Designing a minibinder for molybdopterin synthase

The target is the catalytic subunit of molybdopterin synthase from Acinetobacter.

Target sequence: MNILIQIENEALNFNKYYTFVDSLNEDFGAQVIFTGFVRKNDYAEPITHLYIEHYPQVTEDEIRKIVEKAAEKWQLETAVVAHRVGKIAVGEAIVWVMTQSKHRLDAYAANEFIMDYLKISAPFWKKEHFQNGQENWVAAKQSDQEKSQIWL

Starting binder sequence: RRRFGANDVVDVFLVSGDPGDPDPIRFRVTIRFNDDFDDPLTEEELRERFARRFGRVERIVVR

The two are predicted to dock like this:
Amino acid sequence: MNILIQIENEALNFNKYYTFVDSLNEDFGAQVIFTGFVRKNDYAEPITHLYIEHYPQVTEDEIRKIVEKAAEKWQLETAVVAHRVGKIAVGEAIVWVMTQSKHRLDAYAANEFIMDYLKISAPFWKKEHFQNGQENWVAAKQSDQEKSQIWL
Amino acid sequence: RRRFGANDVVDVFLVSGDPGDPDPIRFRVTIRFNDDFDDPLTEEELRERFARRFGRVERIVVR
């Protein structure tokens, strides 16, 4: 079982992560990749970028623990979590999570589990920056907490 | 309705968050199938699964 955790201060390099996965030459049944991008169009005042902070070492260690738990529970062959921090413009990638397993339902479930963690519990703090110069720290949402209850 | 099988690559495009309070994030979920263990899902099942969890499914593309 192979795990790669990457917190990047620069643009995510998808080829780097694909190369890691391909080099393992594993016989998998399914591969699931979630890629998250900054988007624009839902606000009266448009955002220009997100700014994402983390807690160095702590964030990486916590993500590794969750990914290891997922890999054991769903018998993953490979898992990759790449997450960008700092300034991330509209259209740019924030996160790339890959899970690979013999069984497609396990690959789906593990990826959902990891993504819920990253959105809800991982030590990341997100700030929206708006075209008019306003800024807003993104608060935790109750709906996200409710959706994550299936893991308990 | 079509079931996804071996050699399919499926992209699911979704907008994260709640309809009245969407997140500034959209997702592309790429799914590759390469197993001889036929465990097919339909487009409808994928929509329902992801819509419940990650937001509104906007489009599913099979390549």

All the structures and outcomes here are computed predictions, and none has been measured.

We begin with three edits to the binder: P to S at position 22, R to E at 32 and D to E at 39. P22 only grazes the target, R32 hydrogen-bonds to target Q31, and D39 rests against target R104. Computed binding goes down sharply, so the starting design remains the parent sequence, the one we build on. The variant cannot be placed reliably on the target, and we cannot tell which edit is responsible.

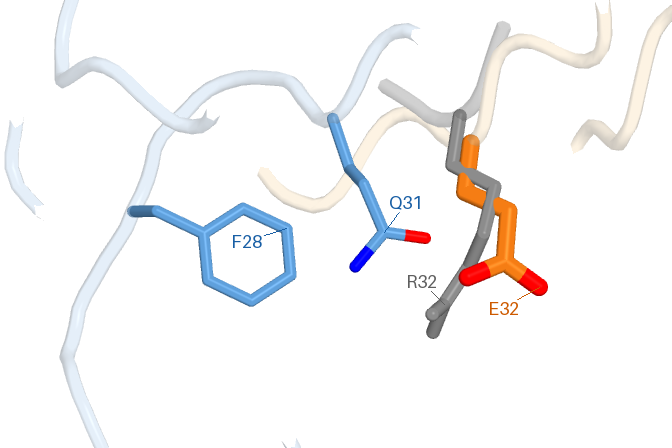
R to E at position 32, with the old side chain in gray, the new one in orange, and target F28 and Q31 in blue. Here and below, any dashes link polar atoms that lie close in one sampled model; the text counts only contacts that most of the models share.

Round two changes D to H at position 18, P to Q at 22 and R to H at 26. D18 bonds to target S143 and K147, P22 skims the surface, and R26 pairs backbones with target F37 while leaning on target R39. This variant is predicted to bind worse. H26 keeps those contacts and Q22 meets target Y43, but H18 holds nothing steadily, so the lost salt bridge to K147 may contribute.

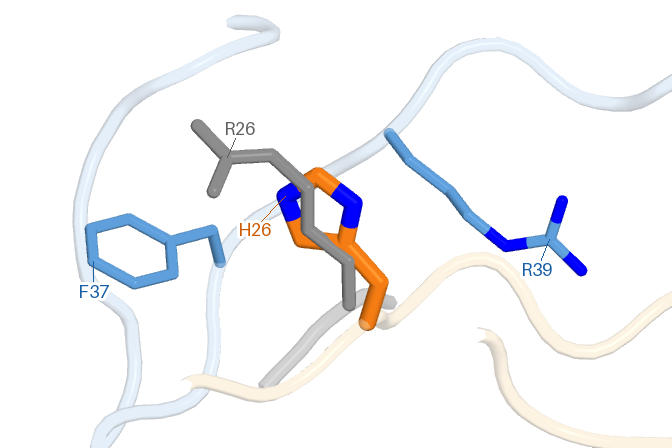
R to H at position 26, beside target F37 and R39.

Next comes I to L at position 25, where the binder's second strand sits against target I94. Computed binding goes down a long way. Leucine only brushes I94, and nearby binder D23 loses its salt bridge to target K119. The side chains are equal in size, so shape probably matters: isoleucine branches closer to the backbone, which also suits a strand.

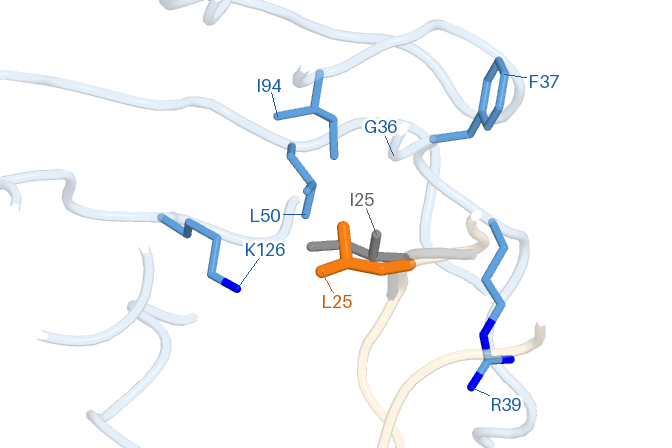
I to L at position 25, near target F37, R39 and I94.

In round four we have T to F at position 30, N to R at 34 and D to L at 39. Strand residues T30 and N34 make backbone hydrogen bonds to target I33 and G29, and D39 touches target R104. The design is predicted to bind much worse, and no dependable complex emerges. Bulkier side chains might disturb the strand pairing, but the edits cannot be separated.

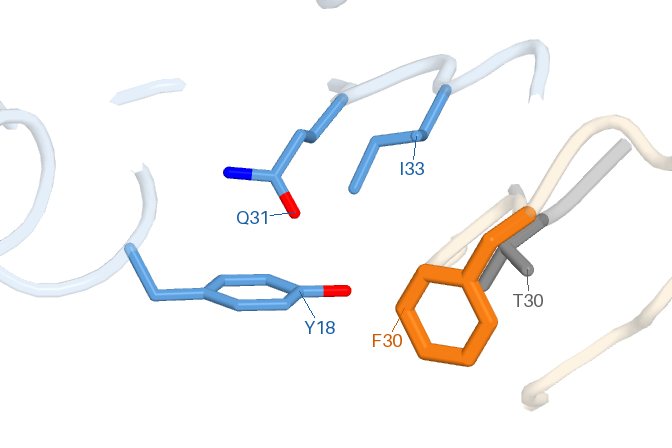
T to F at position 30, overlaid on the parent sequence's pose, with target Y18, Q31 and I33.

Round five combines R to K at position 26, I to Y at 31 and L to M at 46. R26 lies along target F37 and R39, I31 nestles against target V32 and Y108, and L46, in the helix, just reaches Y108. Computed binding goes down steeply, leaving the binder's placement uncertain. Tyrosine may be too large for the space at 31, though that is only a guess.

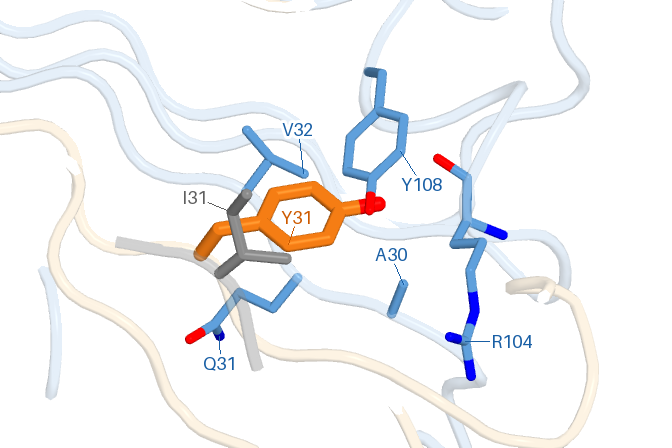
I to Y at position 31, overlaid on the parent sequence's pose, near target V32, R104 and Y108.

Now take R to Y at position 26, alone. The arginine has its backbone bond to target F37 and its contact with target R39. The variant is predicted to bind better and becomes the parent sequence. Tyrosine preserves the backbone bond and lies across target F37, V38 and R39. Its broad ring probably covers this strand more fully, and it removes a positive charge from beside a target arginine.

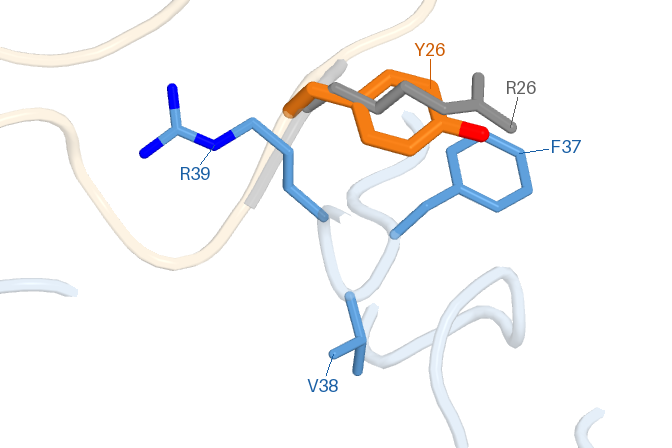
R to Y at position 26, with target F37, V38 and R39.

Round seven brings I to L at position 25, Y to F at 26 and P to R at 40. I25 touches target G36 and I94, Y26 covers target F37 through R39, and the backbone of P40 bonds to target R104. Computed binding goes down markedly. Yet L25 still meets I94, F26 covers the same stretch, and R40 lies against R104, so the contacts explain little. Leucine is a suspect, given its cost in round three.

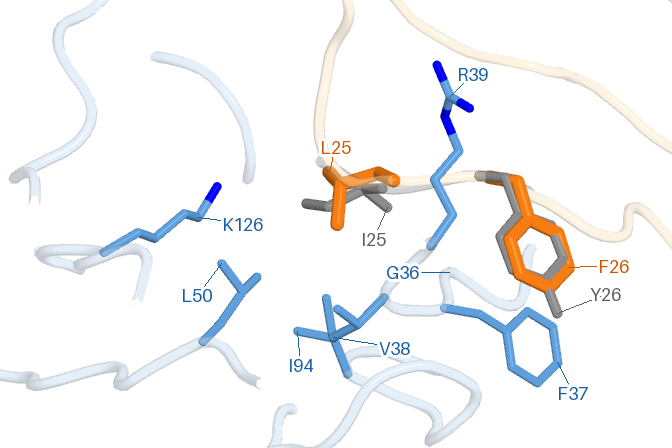
Y to F at position 26 and I to L at 25, near target F37, V38, R39 and I94.

We move to the helix for F to A at position 50. The phenylalanine sits against two target aromatics, F34 and Y108. With alanine, the design is predicted to bind far worse and has no reliable bound arrangement. A methyl group cannot fill the space of a ring, so the edit probably leaves a hydrophobic gap.

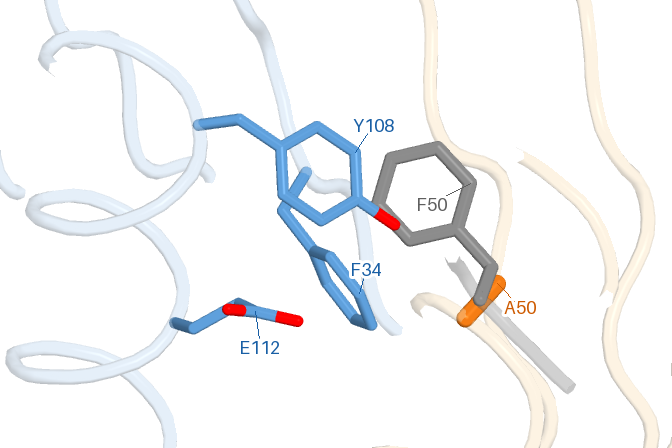
F to A at position 50, with target F34, Y108 and E112.

Round nine is Y to F at position 26 by itself, removing only the hydroxyl from the ring that spans target F37, V38 and R39. Computed binding goes down. Phenylalanine retains F37 and R39 but loses V38. The hydroxyl may help seat the ring, although no hydrogen bond from it is evident.

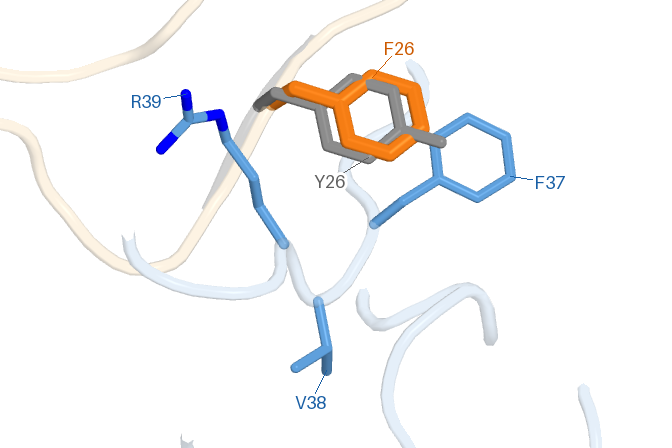
Y to F at position 26, beside target F37, V38 and R39.

In round ten the edits are G to S at position 17, Y to R at 26 and D to P at 38. G17 grazes target K141, Y26 covers target F37 through R39, and D38 bonds to target H103 and R104. The result is predicted to bind much worse. S17 and P38 make no lasting contact, and R26 keeps only the backbone bond and R39. Undoing the tyrosine probably hurts, perhaps along with losing the D38 salt bridge.

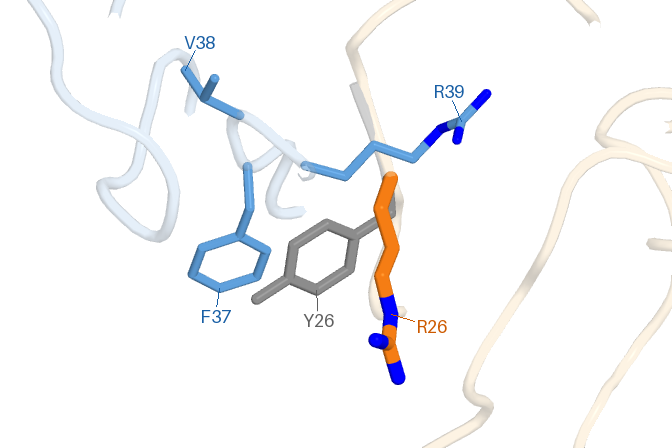
Y to R at position 26, with target F37, V38 and R39.

Round eleven changes three loop residues: S to P at position 16, G to D at 20 and F to W at 54. S16 hydrogen-bonds to target K119, the G20 backbone bonds to target Y43, and F54 touches target F34 and E112. Computed binding goes up, and all three edits enter the parent sequence.

P16 now rests on target Y43, while D20 has no steady partner. W54 keeps the phenylalanine's contacts, extends to target M115 and D116, and hydrogen-bonds to E112. Tryptophan offers a larger ring and an NH donor, which plausibly suits this partly greasy, partly acidic patch. Still, the edits arrive together, so none gets sole credit.

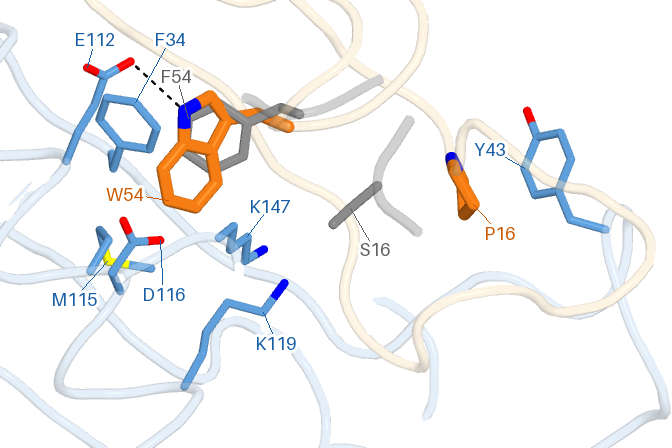
F to W at position 54 and S to P at 16, with target residues including F34, Y43, E112 and M115.

For round twelve we have R to M at position 1, F to A at 37 and R to A at 52. None of these loop residues holds the target steadily. The variant is predicted to bind far worse. Among the replacements, only A52 even brushes the target, at K147. Binder E45 and F50 lose hold of target Y108, hinting at an indirect effect through the binder's own shape.

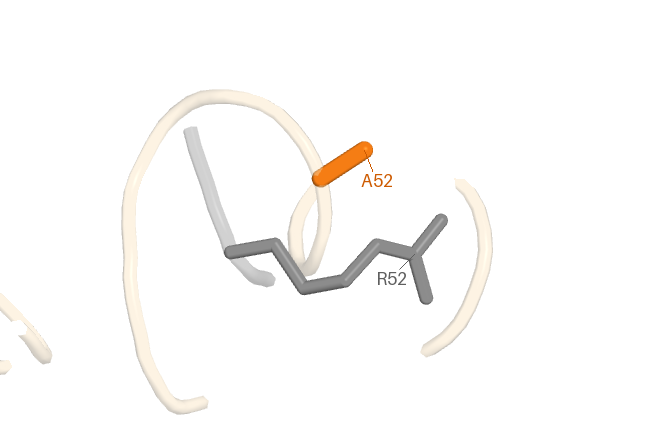
R to A at position 52, with no target residue near enough to draw.

Then comes V to I at position 12, on the first strand, where the valine has no regular contact with the target. Computed binding goes down. Isoleucine has none either, while binder D39 and P40 lose bonds to target R104. The extra bulk might shift the fold, but the contacts give no direct explanation.

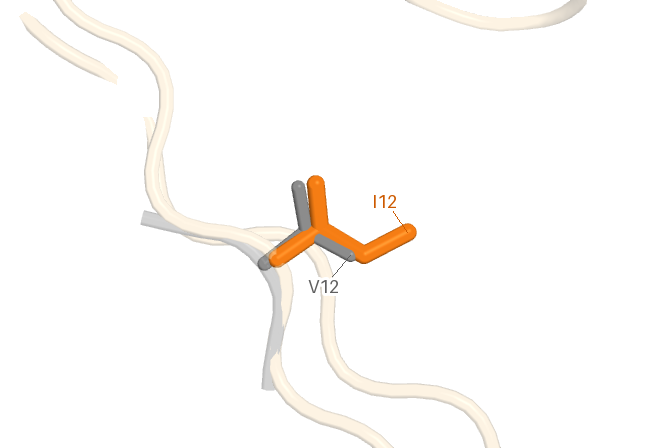
V to I at position 12, with no target residue within drawing range.

Round fourteen makes R to K at position 53, W to F at 54 and I to V at 60. R53 forms salt bridges with target E112 and D116, W54 fills the adjoining patch, and I60 has no steady target partner. This design is predicted to bind worse. K53 bridges only to D116, and F54 gives up D116 and the hydrogen bond to E112. A looser grip on these acids is a likely cause.

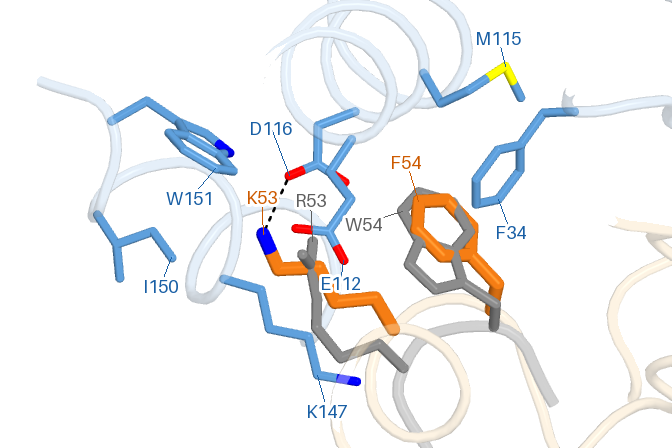
W to F at position 54 and R to K at 53, near target F34, E112, M115 and D116.

Consider next P to L at position 40, a loop residue whose backbone hydrogen-bonds to target R104. Here computed binding goes down. Leucine loses the bond and only skims R104. Proline restricts the backbone, and may hold this loop in the shape that meets the arginine.

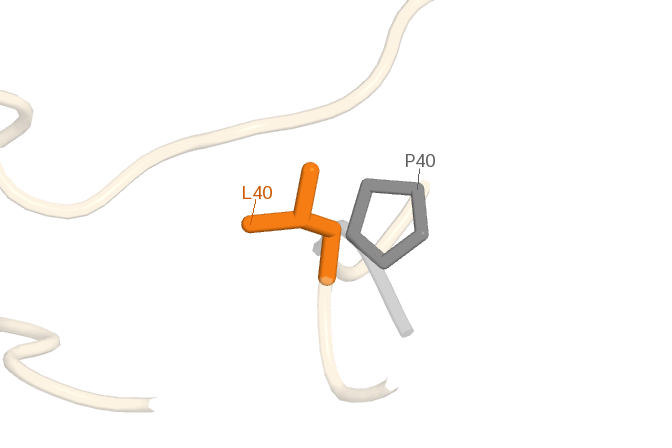
P to L at position 40, with no target residue close enough to show.

Round sixteen joins P to G at position 24, P to D at 40 and W to Y at 54. P24 pairs backbones with target R39 and touches target E128 and V138, P40 bonds to target R104, and W54 spans target F34, E112, M115 and D116. The combination is predicted to bind much worse. G24 keeps only the backbone bond, and Y54 reaches only F34 and E112. D40 gains a salt bridge to R104, apparently too little to offset smaller side chains and looser loops.

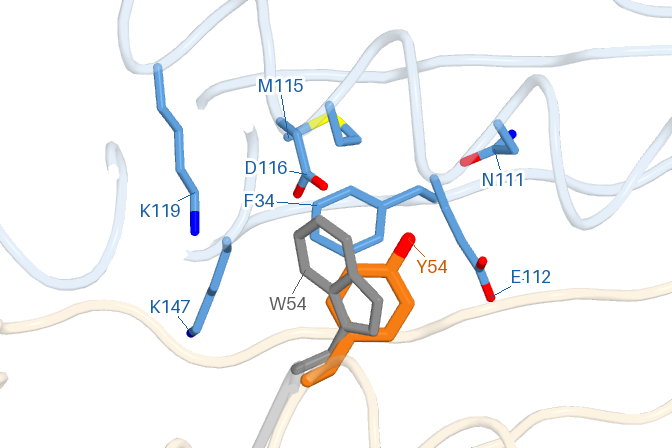
W to Y at position 54, near target F34, E112, M115 and D116.

In round seventeen the edit is D to S at position 39. The aspartate holds target R104 through both a backbone hydrogen bond and a salt bridge. Computed binding goes down. Serine keeps the backbone bond but has no charge, and binder P40 and E45 also lose their bonds to R104. The acid probably helps organize this whole cluster.

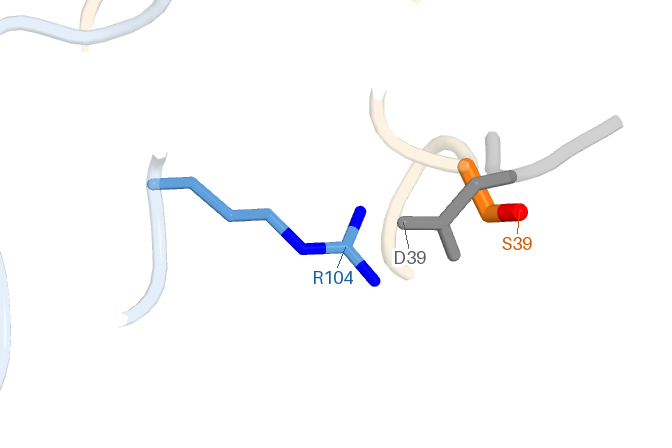
D to S at position 39, beside target R104.

Back on the second strand, we try R to Y at position 28. The arginine pairs backbones with target T35 and lies against target F37. The variant is predicted to bind far worse. Tyrosine keeps the pairing but settles on T35 and leaves F37. A long, positive side chain may suit that aromatic ring better, so the swap that helps at 26 does not transfer to 28.

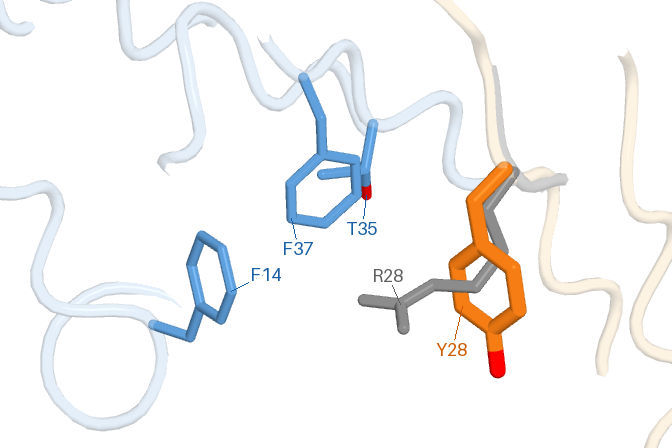
R to Y at position 28, with target F14, T35 and F37.

Round nineteen is F to R at position 27, where the ring touches target G36, M115 and K119. Computed binding goes down sharply. Arginine rests on target F34 instead and brings its positive charge near K119. Lost hydrophobic contact and charge repulsion probably both contribute.

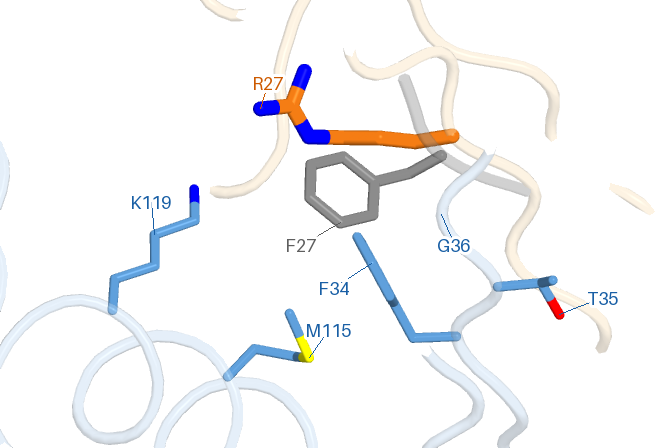
F to R at position 27, near target F34, G36, M115 and K119.

The best design overall is the one from round eleven, predicted to bind far better than the start. It carries S to P at position 16, G to D at 20, R to Y at 26 and F to W at 54.

Final binder sequence: RRRFGANDVVDVFLVPGDPDDPDPIYFRVTIRFNDDFDDPLTEEELRERFARRWGRVERIVVR

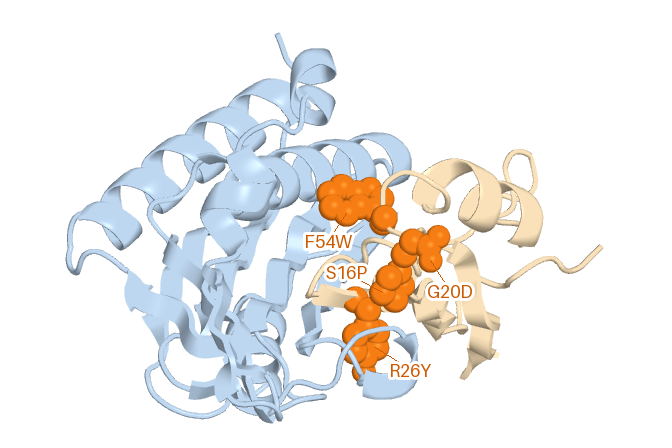
The whole final complex, with the target in pale blue, the binder in pale orange, and side chains that differ from the start as orange spheres.

So what does this target want? The predictions favor a binder whose residues 24 to 34 pair backbones with the target from R39 back to G29. Along that stretch they favor a beta-branched isoleucine at 25, tyrosine at 26, a hydrophobic ring at 27 and arginine at 28. Beside it, they favor aromatic bulk against target F34, supplied by binder F50 and W54, though the tryptophan is never tested alone.

The favored design also matches charges, with binder D39 facing target R104, supported by proline at 40, and binder R53 facing target E112 and D116. The predictions argue against shrinking the aromatics, putting a positive charge near target K119, or assuming that a residue is free to change because it does not touch the target.